# Side-chain replacements in a minibinder against a Streptomyces NucA/NucB domain protein

The starting design was a helical minibinder of 77 residues, modelled against a NucA/NucB deoxyribonuclease domain-containing protein from Streptomyces. All structures and binding effects described here were computed, and experiments might show otherwise.

Target sequence: MFVVDGSRTPKIAINDKSAIDAGHPFLLTAMRNSKDGYLNRELAGCGKSVWNGPQSCDEYPFASTFEGGIGAQTMGVPVAEQRTQFRDLGKFMSTNRMKRGDQFLVAVTNVRREHGIYIAG

Starting binder: MDKIFFISKVSAVRLAFDNGKISPKEILKALNVLRKSFKKFVKENGGKVPGADEIFKQIKDLKKEVKKEKKKEKKKQ

Backbone model:
């Protein structure tokens, strides 16, 4: 299970939690290919802005999964959160020796919804 | 990257077009992105991608359908 922690990456956790609540899948399939990830980013509408500027385009489902790409929910997030997410997800996949086609669950922690507003932390 | 990945993404764009949640303009943009990426993939493999013509044809045919739907939306306005 890959855990997105709202105390580590609050804006990403908000995007992920709200996407799952809206019906996006939380059982995802690893691609294990960076070129496929770039294509997913373009298809989602994020383009080349991941590391450019103070904000980055975040996607759920993740660009590194078969479920990513067109139709993904996107949100502008601090680039520092995106760096943390990139490292956390990469470490998760390596630690679990994930291969192309392996599935994993996503859980979001430290995010709550109050009166229609998502709060991380 | 492989041919099966491209087949799956063309199918995903078809589904996104059919469900109507994404505008024809954005669908055309996605198809152009896929065509460019697949053309590069074929070139990097020295043109040795069996069934490449079928994938290019699927993209072309879907683009034609989307352009037809875009014209119908303009007539309704």
């Amino acid at each position: 299970m890959f855990v997105v922690d709202g105390s580590r990456t609050p804006k990403i956790a908000i995007n992920d939690k709200s996407a799952i609540d809206a019906g996006h899948p939380f059982l995802l399939t690893a691609m294990r290919n960076s070129k496929d990830g770039y294509l997913n980013r373009e298809l989602a509408g994020c383009g080349k802005s991941v590391w450019n500027g103070p904000q980055s385009c975040d996607e759920y489902p993740f660009a590194s999964t078969f479920e990513g790409g067109i139709g993904a929910q996107t949100m502008g997030v601090p680039v520092a959160e995106q760096r943390t997410q990139f490292r956390d997800l990469g470490k998760f996949m390596s630690t679990n020796r994930m291969k192309r086609g392996d599935q994993f669950l996503v859980a979001v922690t430290n995010v709550r919804r109050e009166h229609g507003i998502y709060i991380a932390g | 990257m492989d041919k099966i990945f491209f087949i799956s993404k063309v199918s995903a764009v078809r589904l996104a077009f059919d469900n109507g949640k994404i505008s024809p303009k954005e669908i055309l943009k996605a198809l152009n992105v896929l065509r460019k990426s697949f053309k590069k993939f074929v070139k990097e493999n020295g043109g040795k991608v069996p069934g490449a013509d079928e994938i290019f044809k699927q993209i072309k045919d879907l683009k034609k359908e989307v352009k037809k739907e875009k014209k119908k939306e303009k007539k309704k306005q």

The binder's first two helices sat against a target helix and its neighbouring loops. In helix 1, Phe5 lay among target Met31, Asp36, Leu39 and Phe66, while Lys9 hydrogen-bonded to target Asn40 and the backbone of Phe66 and Gly68. Binder Val13 and Ile22 met target Ile70, and Val33 and Leu34 of helix 2 covered target Leu43. Each step modified the best design so far, termed the baseline.

## Step 1: K9N/F17L/P50K

Asparagine replaced binder Lys9, which rested on target Leu43 besides making its hydrogen bonds. Binder Phe17 in helix 1 and Pro50 in a loop, also replaced, had no lasting target contact. The variant was predicted to bind far less avidly than the baseline and was discarded. It could not be placed reliably on the target. Asparagine was perhaps too short to reach lysine's partners, although the other replacements may have contributed.

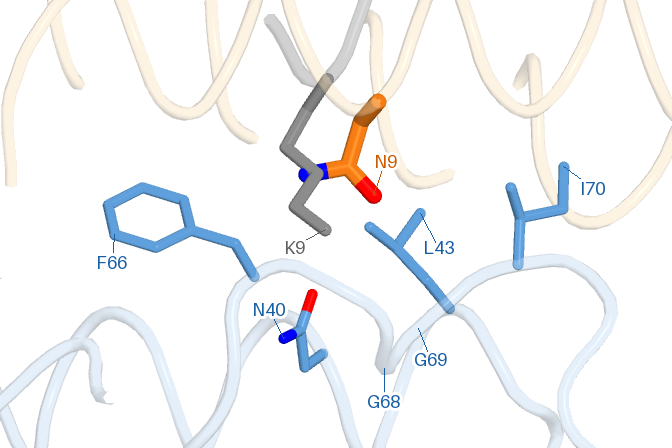
K9N beside target Asn40, Leu43, Phe66 and Gly68, with the old side chain gray, the new one orange and target residues blue. Dashes in these pictures mark polar contacts in a single prediction; the discussion ignores those that don't recur across predictions.

## Step 2: F5Y/S8R/L15N

These replacements all lay in helix 1, where Phe5 touched target Met31, Asp36, Leu39 and Phe66, and Ser8 and Leu15 had no regular partner. Together they raised predicted binding, and the variant became the baseline. Tyr5 kept the ring contacts and added a hydrogen bond to target Asn40, Arg8 lay against target Phe66, and Asn15 stayed out of the interface. Either new interaction could have helped, but their contributions were not separated.

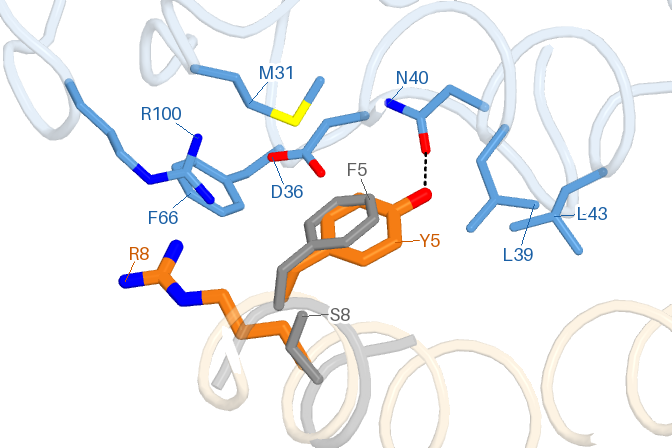
F5Y and S8R with target Met31, Asp36, Leu39, Asn40 and Phe66.

## Step 3: I4A

Binder Ile4, in helix 1 and without steady target contact, was shortened to alanine. The computed verdict was a large impairment of binding, so isoleucine stayed. No dependable bound arrangement emerged. The contacts did not explain this, though the larger side chain may have supported the start of the helix.

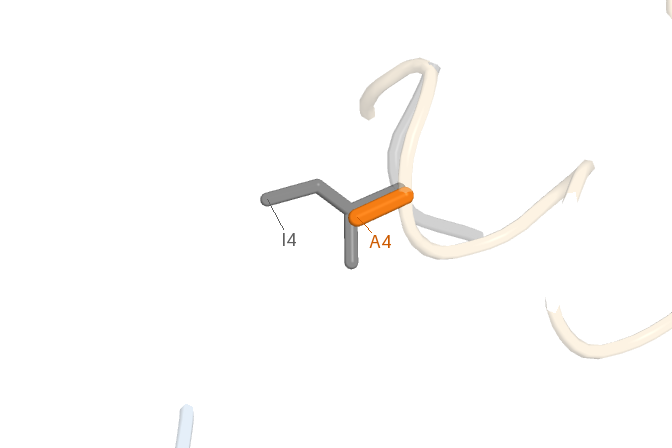
I4A, with no target residue near enough to be drawn.

## Step 4: M1I/A16L

Isoleucine replaced the binder's terminal Met1, which then touched target Lys35 and Asp36, and leucine replaced Ala16 of helix 1, which only grazed target Ile70. Predicted affinity rose far above the baseline, and both replacements were carried forward.

Leu16 packed against target Ile70, whereas Ile1 had no persistent partner. Elsewhere, binder Ile4 gained contact with target Phe66 and binder Ala30 with Ile70, while binder Lys9 lost its packing on Leu43. Fuller burial of the hydrophobic Ile70 was a plausible cause, as was release of the binder's terminus.

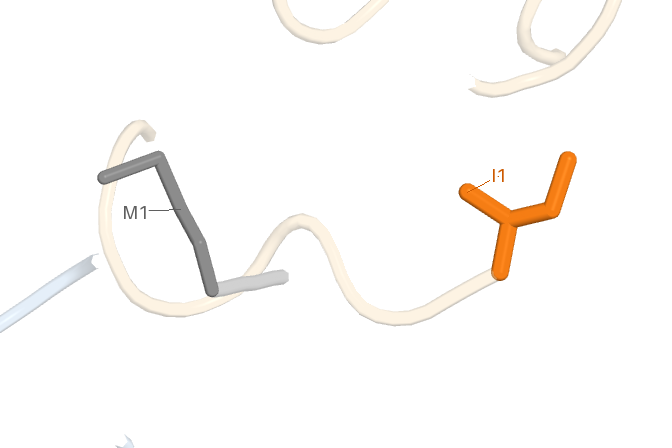
M1I, with the old binder laid onto the new pose and no target residue close enough to draw.

## Step 5: I1L

Binder Ile1, which made no regular target contact, was exchanged for its isomer leucine. The modelled complex bound far less tightly than the baseline, which was retained. Leu1 settled on target Asp36, and binder Ile4 lost target Phe66. Engaging the terminus may have drawn the start of helix 1 out of a better position.

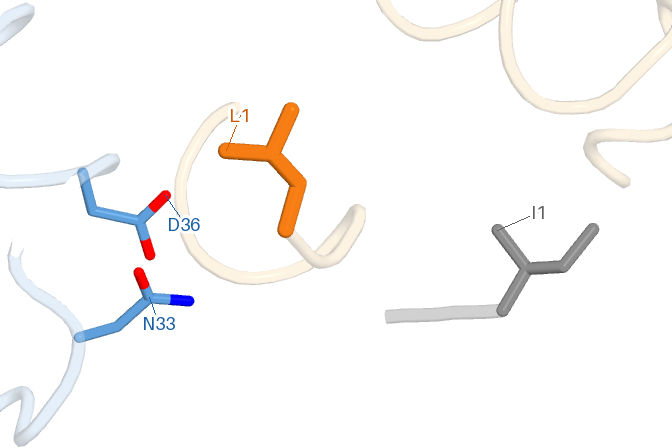
I1L near target Asn33 and Asp36, with the old binder laid onto the new pose.

## Step 6: R8S/V33D

Serine replaced binder Arg8, which lay on target Phe66 and by now formed a salt bridge with Glu67. Aspartate replaced Val33 of helix 2, which touched target Glu42 and Leu43. The variant was expected to bind much less avidly and was dropped. Its position on the target was unresolved. Losing the salt bridge and putting a carboxylate beside Glu42 were both plausible penalties.

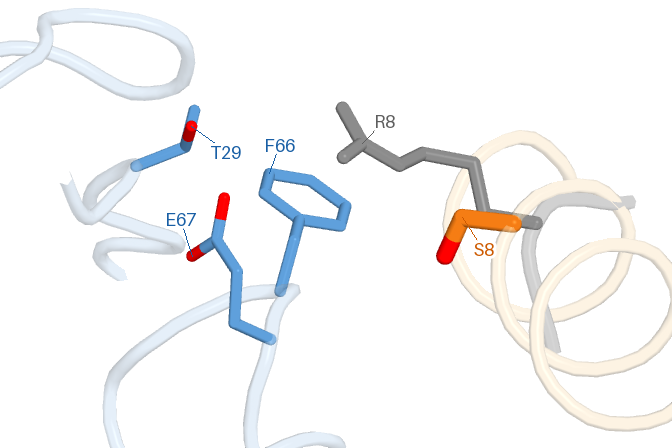
R8S with target Thr29, Phe66 and Glu67.

## Step 7: S37A

Binder Ser37, in helix 2 against target Leu39, became alanine. This raised predicted binding and gave the new baseline. Ala37 touched the same leucine, so the gain involved no new partner. Alanine probably suited that nonpolar neighbour better than a hydroxyl-bearing residue did, and it also favours helices more than serine does.

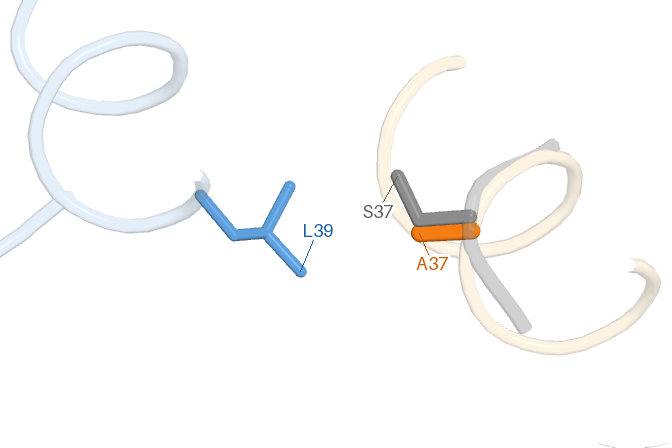
S37A beside target Leu39.

## Step 8: K9Q/I22K

Glutamine replaced binder Lys9, which contacted target Asn40, Leu43 and the backbone of Phe66 and Gly68. Lysine replaced binder Ile22, a loop residue resting on target Ile70. The prediction was a severe impairment of binding, and neither replacement was kept.

Gln9 touched target Leu43 and Ile70 and hydrogen-bonded to the backbone of Gly68 and Ile70, but no longer to Asn40 or Phe66. Lys22 merely brushed target Ala44. The binder also lost the Asp2 salt bridge to target Arg100 and the packing of Ile4 on Phe66 and Tyr5 on Met31. This suggested a shift across the interface, which either replacement could have caused.

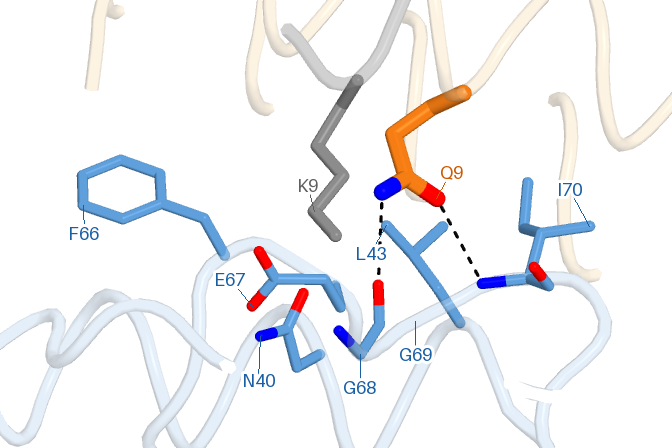
K9Q with target Asn40, Leu43, Phe66, Gly68 and Ile70.

## Step 9: I1L

Leucine again replaced the uncontacted binder Ile1, now in the baseline carrying Ala37. Computed affinity sank far below that baseline, and the variant was set aside. Leu1 lay against target Asp36 and Leu39, its backbone hydrogen-bonding to Asp36. Meanwhile binder Ile4 left target Phe66, and binder Tyr5 lost its packing on Asp36 and its bond to the Asn40 backbone. The terminal contacts apparently came at the expense of more valuable ones.

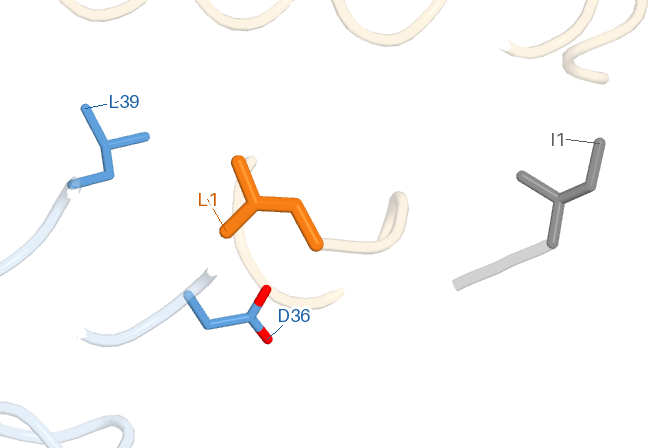
I1L near target Asp36 and Leu39, with the old binder superimposed on the new pose.

## Step 10: V10I/A30S

Isoleucine replaced Val10 of helix 1, which had no steady target partner, and serine replaced Ala30 of helix 2, which touched target Ile70. The modelled complex bound about as tightly as the baseline, which stayed in place. Ile10 remained outside the interface and Ser30 still met Ile70, suggesting that these modest changes were readily accommodated.

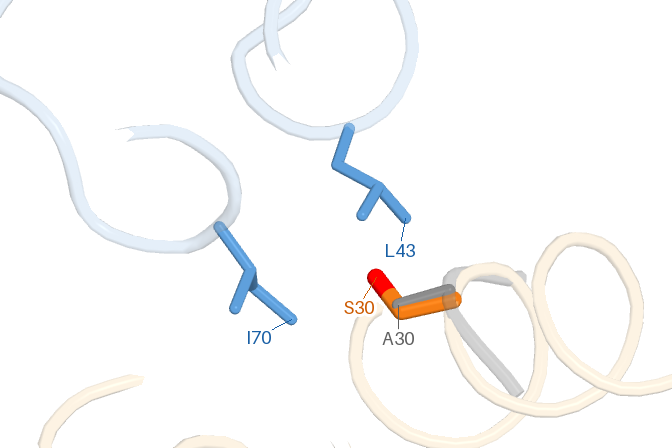
A30S with target Leu43 and Ile70.

## Step 11: Y5F/L16M/E44Q

All of the replaced binder residues were at the interface. Tyr5 lay among target Met31, Asp36, Leu39 and Phe66 and bonded to the side chain and backbone of Asn40. Leu16 covered target Ile70, and Glu44 of helix 2 formed a salt bridge with target Lys35. The variant was predicted to bind far less avidly and was rejected. No trustworthy pose was obtained. Removal of the hydroxyl, the more flexible methionine and loss of the charge could each have mattered.

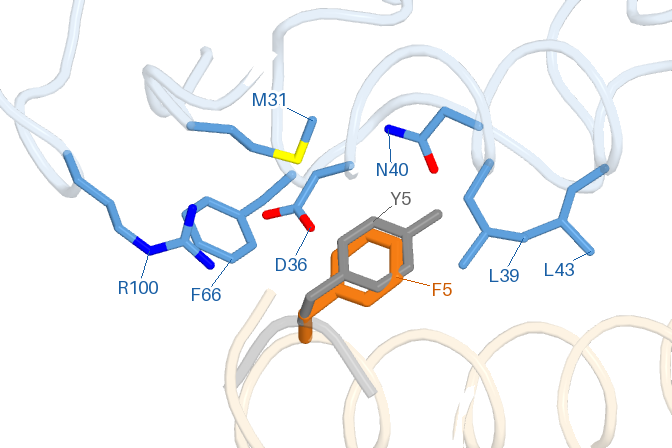
Y5F among target Met31, Asp36, Leu39, Asn40 and Phe66.

## Step 12: I1L/G20R

Leucine at binder position 1 was combined with arginine in place of the loop residue Gly20; neither old residue contacted the target consistently. The pair sharply lowered predicted binding and was not adopted. Arg20 found no partner, while Leu1 engaged target Asp36 and Leu39 with the same losses at binder Ile4 and Tyr5 as in step 9. I1L was therefore probably sufficient to explain the result.

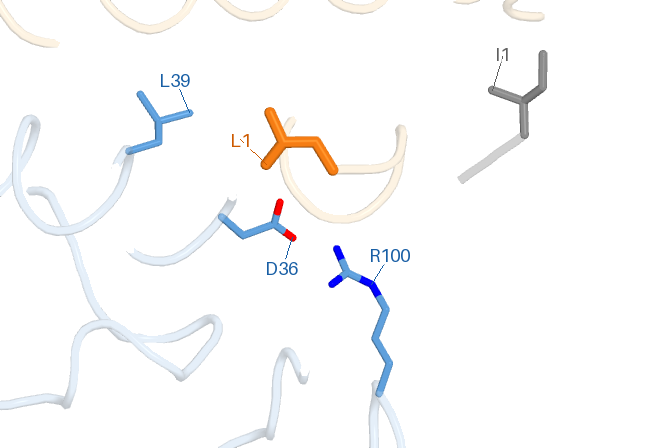
I1L with target Asp36, Leu39 and Arg100, the old binder laid onto the new pose.

## Step 13: K9Q

The sole replacement was glutamine for binder Lys9, which touched target Leu43 and bonded to Asn40 and the backbone of Phe66 and Gly68. The computed verdict was a large impairment of binding, and lysine was retained. Gln9 kept Leu43 and Gly68 but lost the bonds to Asn40 and Phe66. Lysine's reach and charged amino group seemed necessary to link the target's helix and loop, consistent with steps 1 and 8.

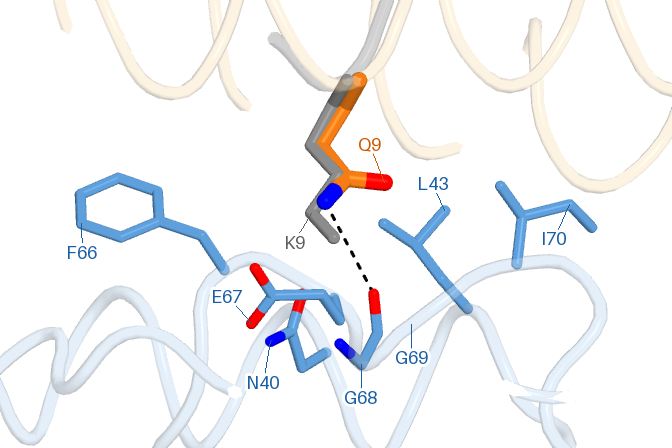
K9Q beside target Asn40, Leu43, Phe66 and Gly68.

## Step 14: K74E

Binder Lys74, in helix 3 and outside the interface, became glutamate. Predicted affinity stayed roughly level, and the baseline was unchanged. Glu74 also lacked a target partner, which probably explained why reversing the charge mattered so little.

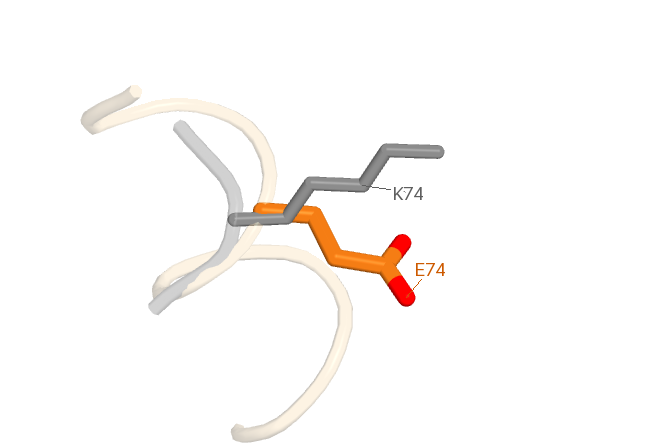
K74E, with no target residue within drawing distance.

## Step 15: I4F/K9S/L34R

Phenylalanine replaced binder Ile4, which touched target Phe66. Serine replaced binder Lys9, the link between target Asn40 and the Phe66 and Gly68 backbone, and arginine replaced binder Leu34, which lay on target Leu43. The complex was predicted to bind far less tightly than the baseline, and the variant was abandoned. Its placement was too uncertain to assign contacts. Serine probably could not span lysine's partners, but the bulkier ring or the charge beside Leu43 may also have interfered.

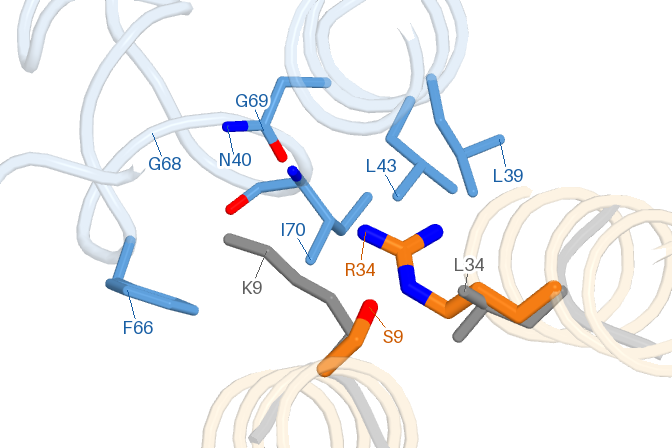
K9S and L34R near target Leu39, Asn40, Leu43 and Phe66, with the variant laid onto the earlier design's pose.

## Step 16: D2I/R8E

Isoleucine replaced Asp2 of the binder's terminal loop, which paired with target Arg100. Glutamate replaced binder Arg8, which lay on target Phe66 and paired with Glu67. These replacements greatly lowered predicted binding and were not kept. No reliable complex was obtained. Neither salt bridge could have survived, and Glu8 may have repelled Glu67, though the effects were not separated.

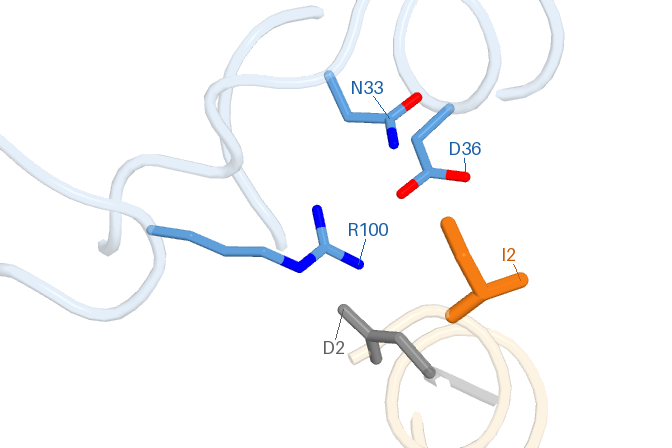
D2I near target Asn33, Asp36 and Arg100, with the variant laid onto the earlier design's pose.

## The final design: M1I/F5Y/S8R/L15N/A16L/S37A

The best design overall was the baseline established in step 7, which combined the replacements of steps 2, 4 and 7. It was predicted to bind far better than the starting design, and its interface was modelled with confidence.

Final binder: IDKIYFIRKVSAVRNLFDNGKISPKEILKALNVLRKAFKKFVKENGGKVPGADEIFKQIKDLKKEVKKEKKKEKKKQ

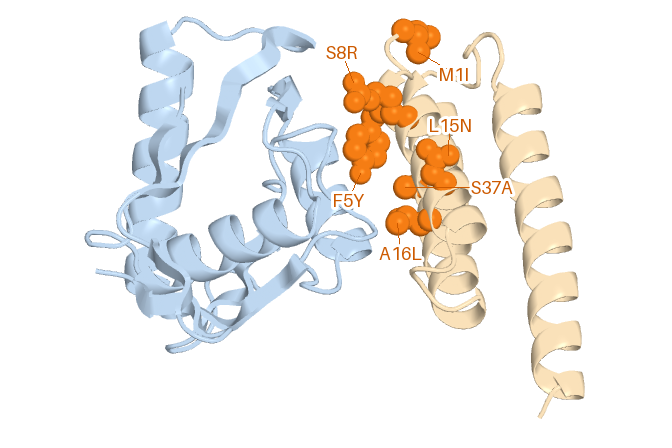
The whole final complex, with the target pale blue, the binder pale orange and side chains that differ from the start as orange spheres.

## What the predictions favoured

The predictions favoured an interface centred on binder helix 1. The clearest requirement there was lysine at position 9, bonded to target Asn40 and the backbone of Phe66 and Gly68; every variant with a shorter, neutral residue fared far worse. Isoleucine was preferred to alanine at position 4. Tyrosine at 5, bonded to target Asn40, and arginine at 8, against Phe66 and Glu67, were also favoured, although only in combined replacements.

Around this centre, the preferred binder covered target Ile70 with Val13, Leu16, Ile22 and Ala30, target Leu43 with Val33 and Leu34, and target Leu39 with Phe6 and Ala37. Among these nonpolar residues, only the benefit of Ala37 was isolated, and serine appeared tolerable at 30. Acidic binder residues at 2 and 44 complemented target Arg100 and Lys35.

The predictions disfavoured variants that removed the salt bridges or put charges at binder positions 22, 33 or 34, though none of these changes was tested alone. They also disfavoured leucine at position 1, where isoleucine without a steady target contact did far better. Added contacts at the terminus appeared worth avoiding when they displaced those of helix 1.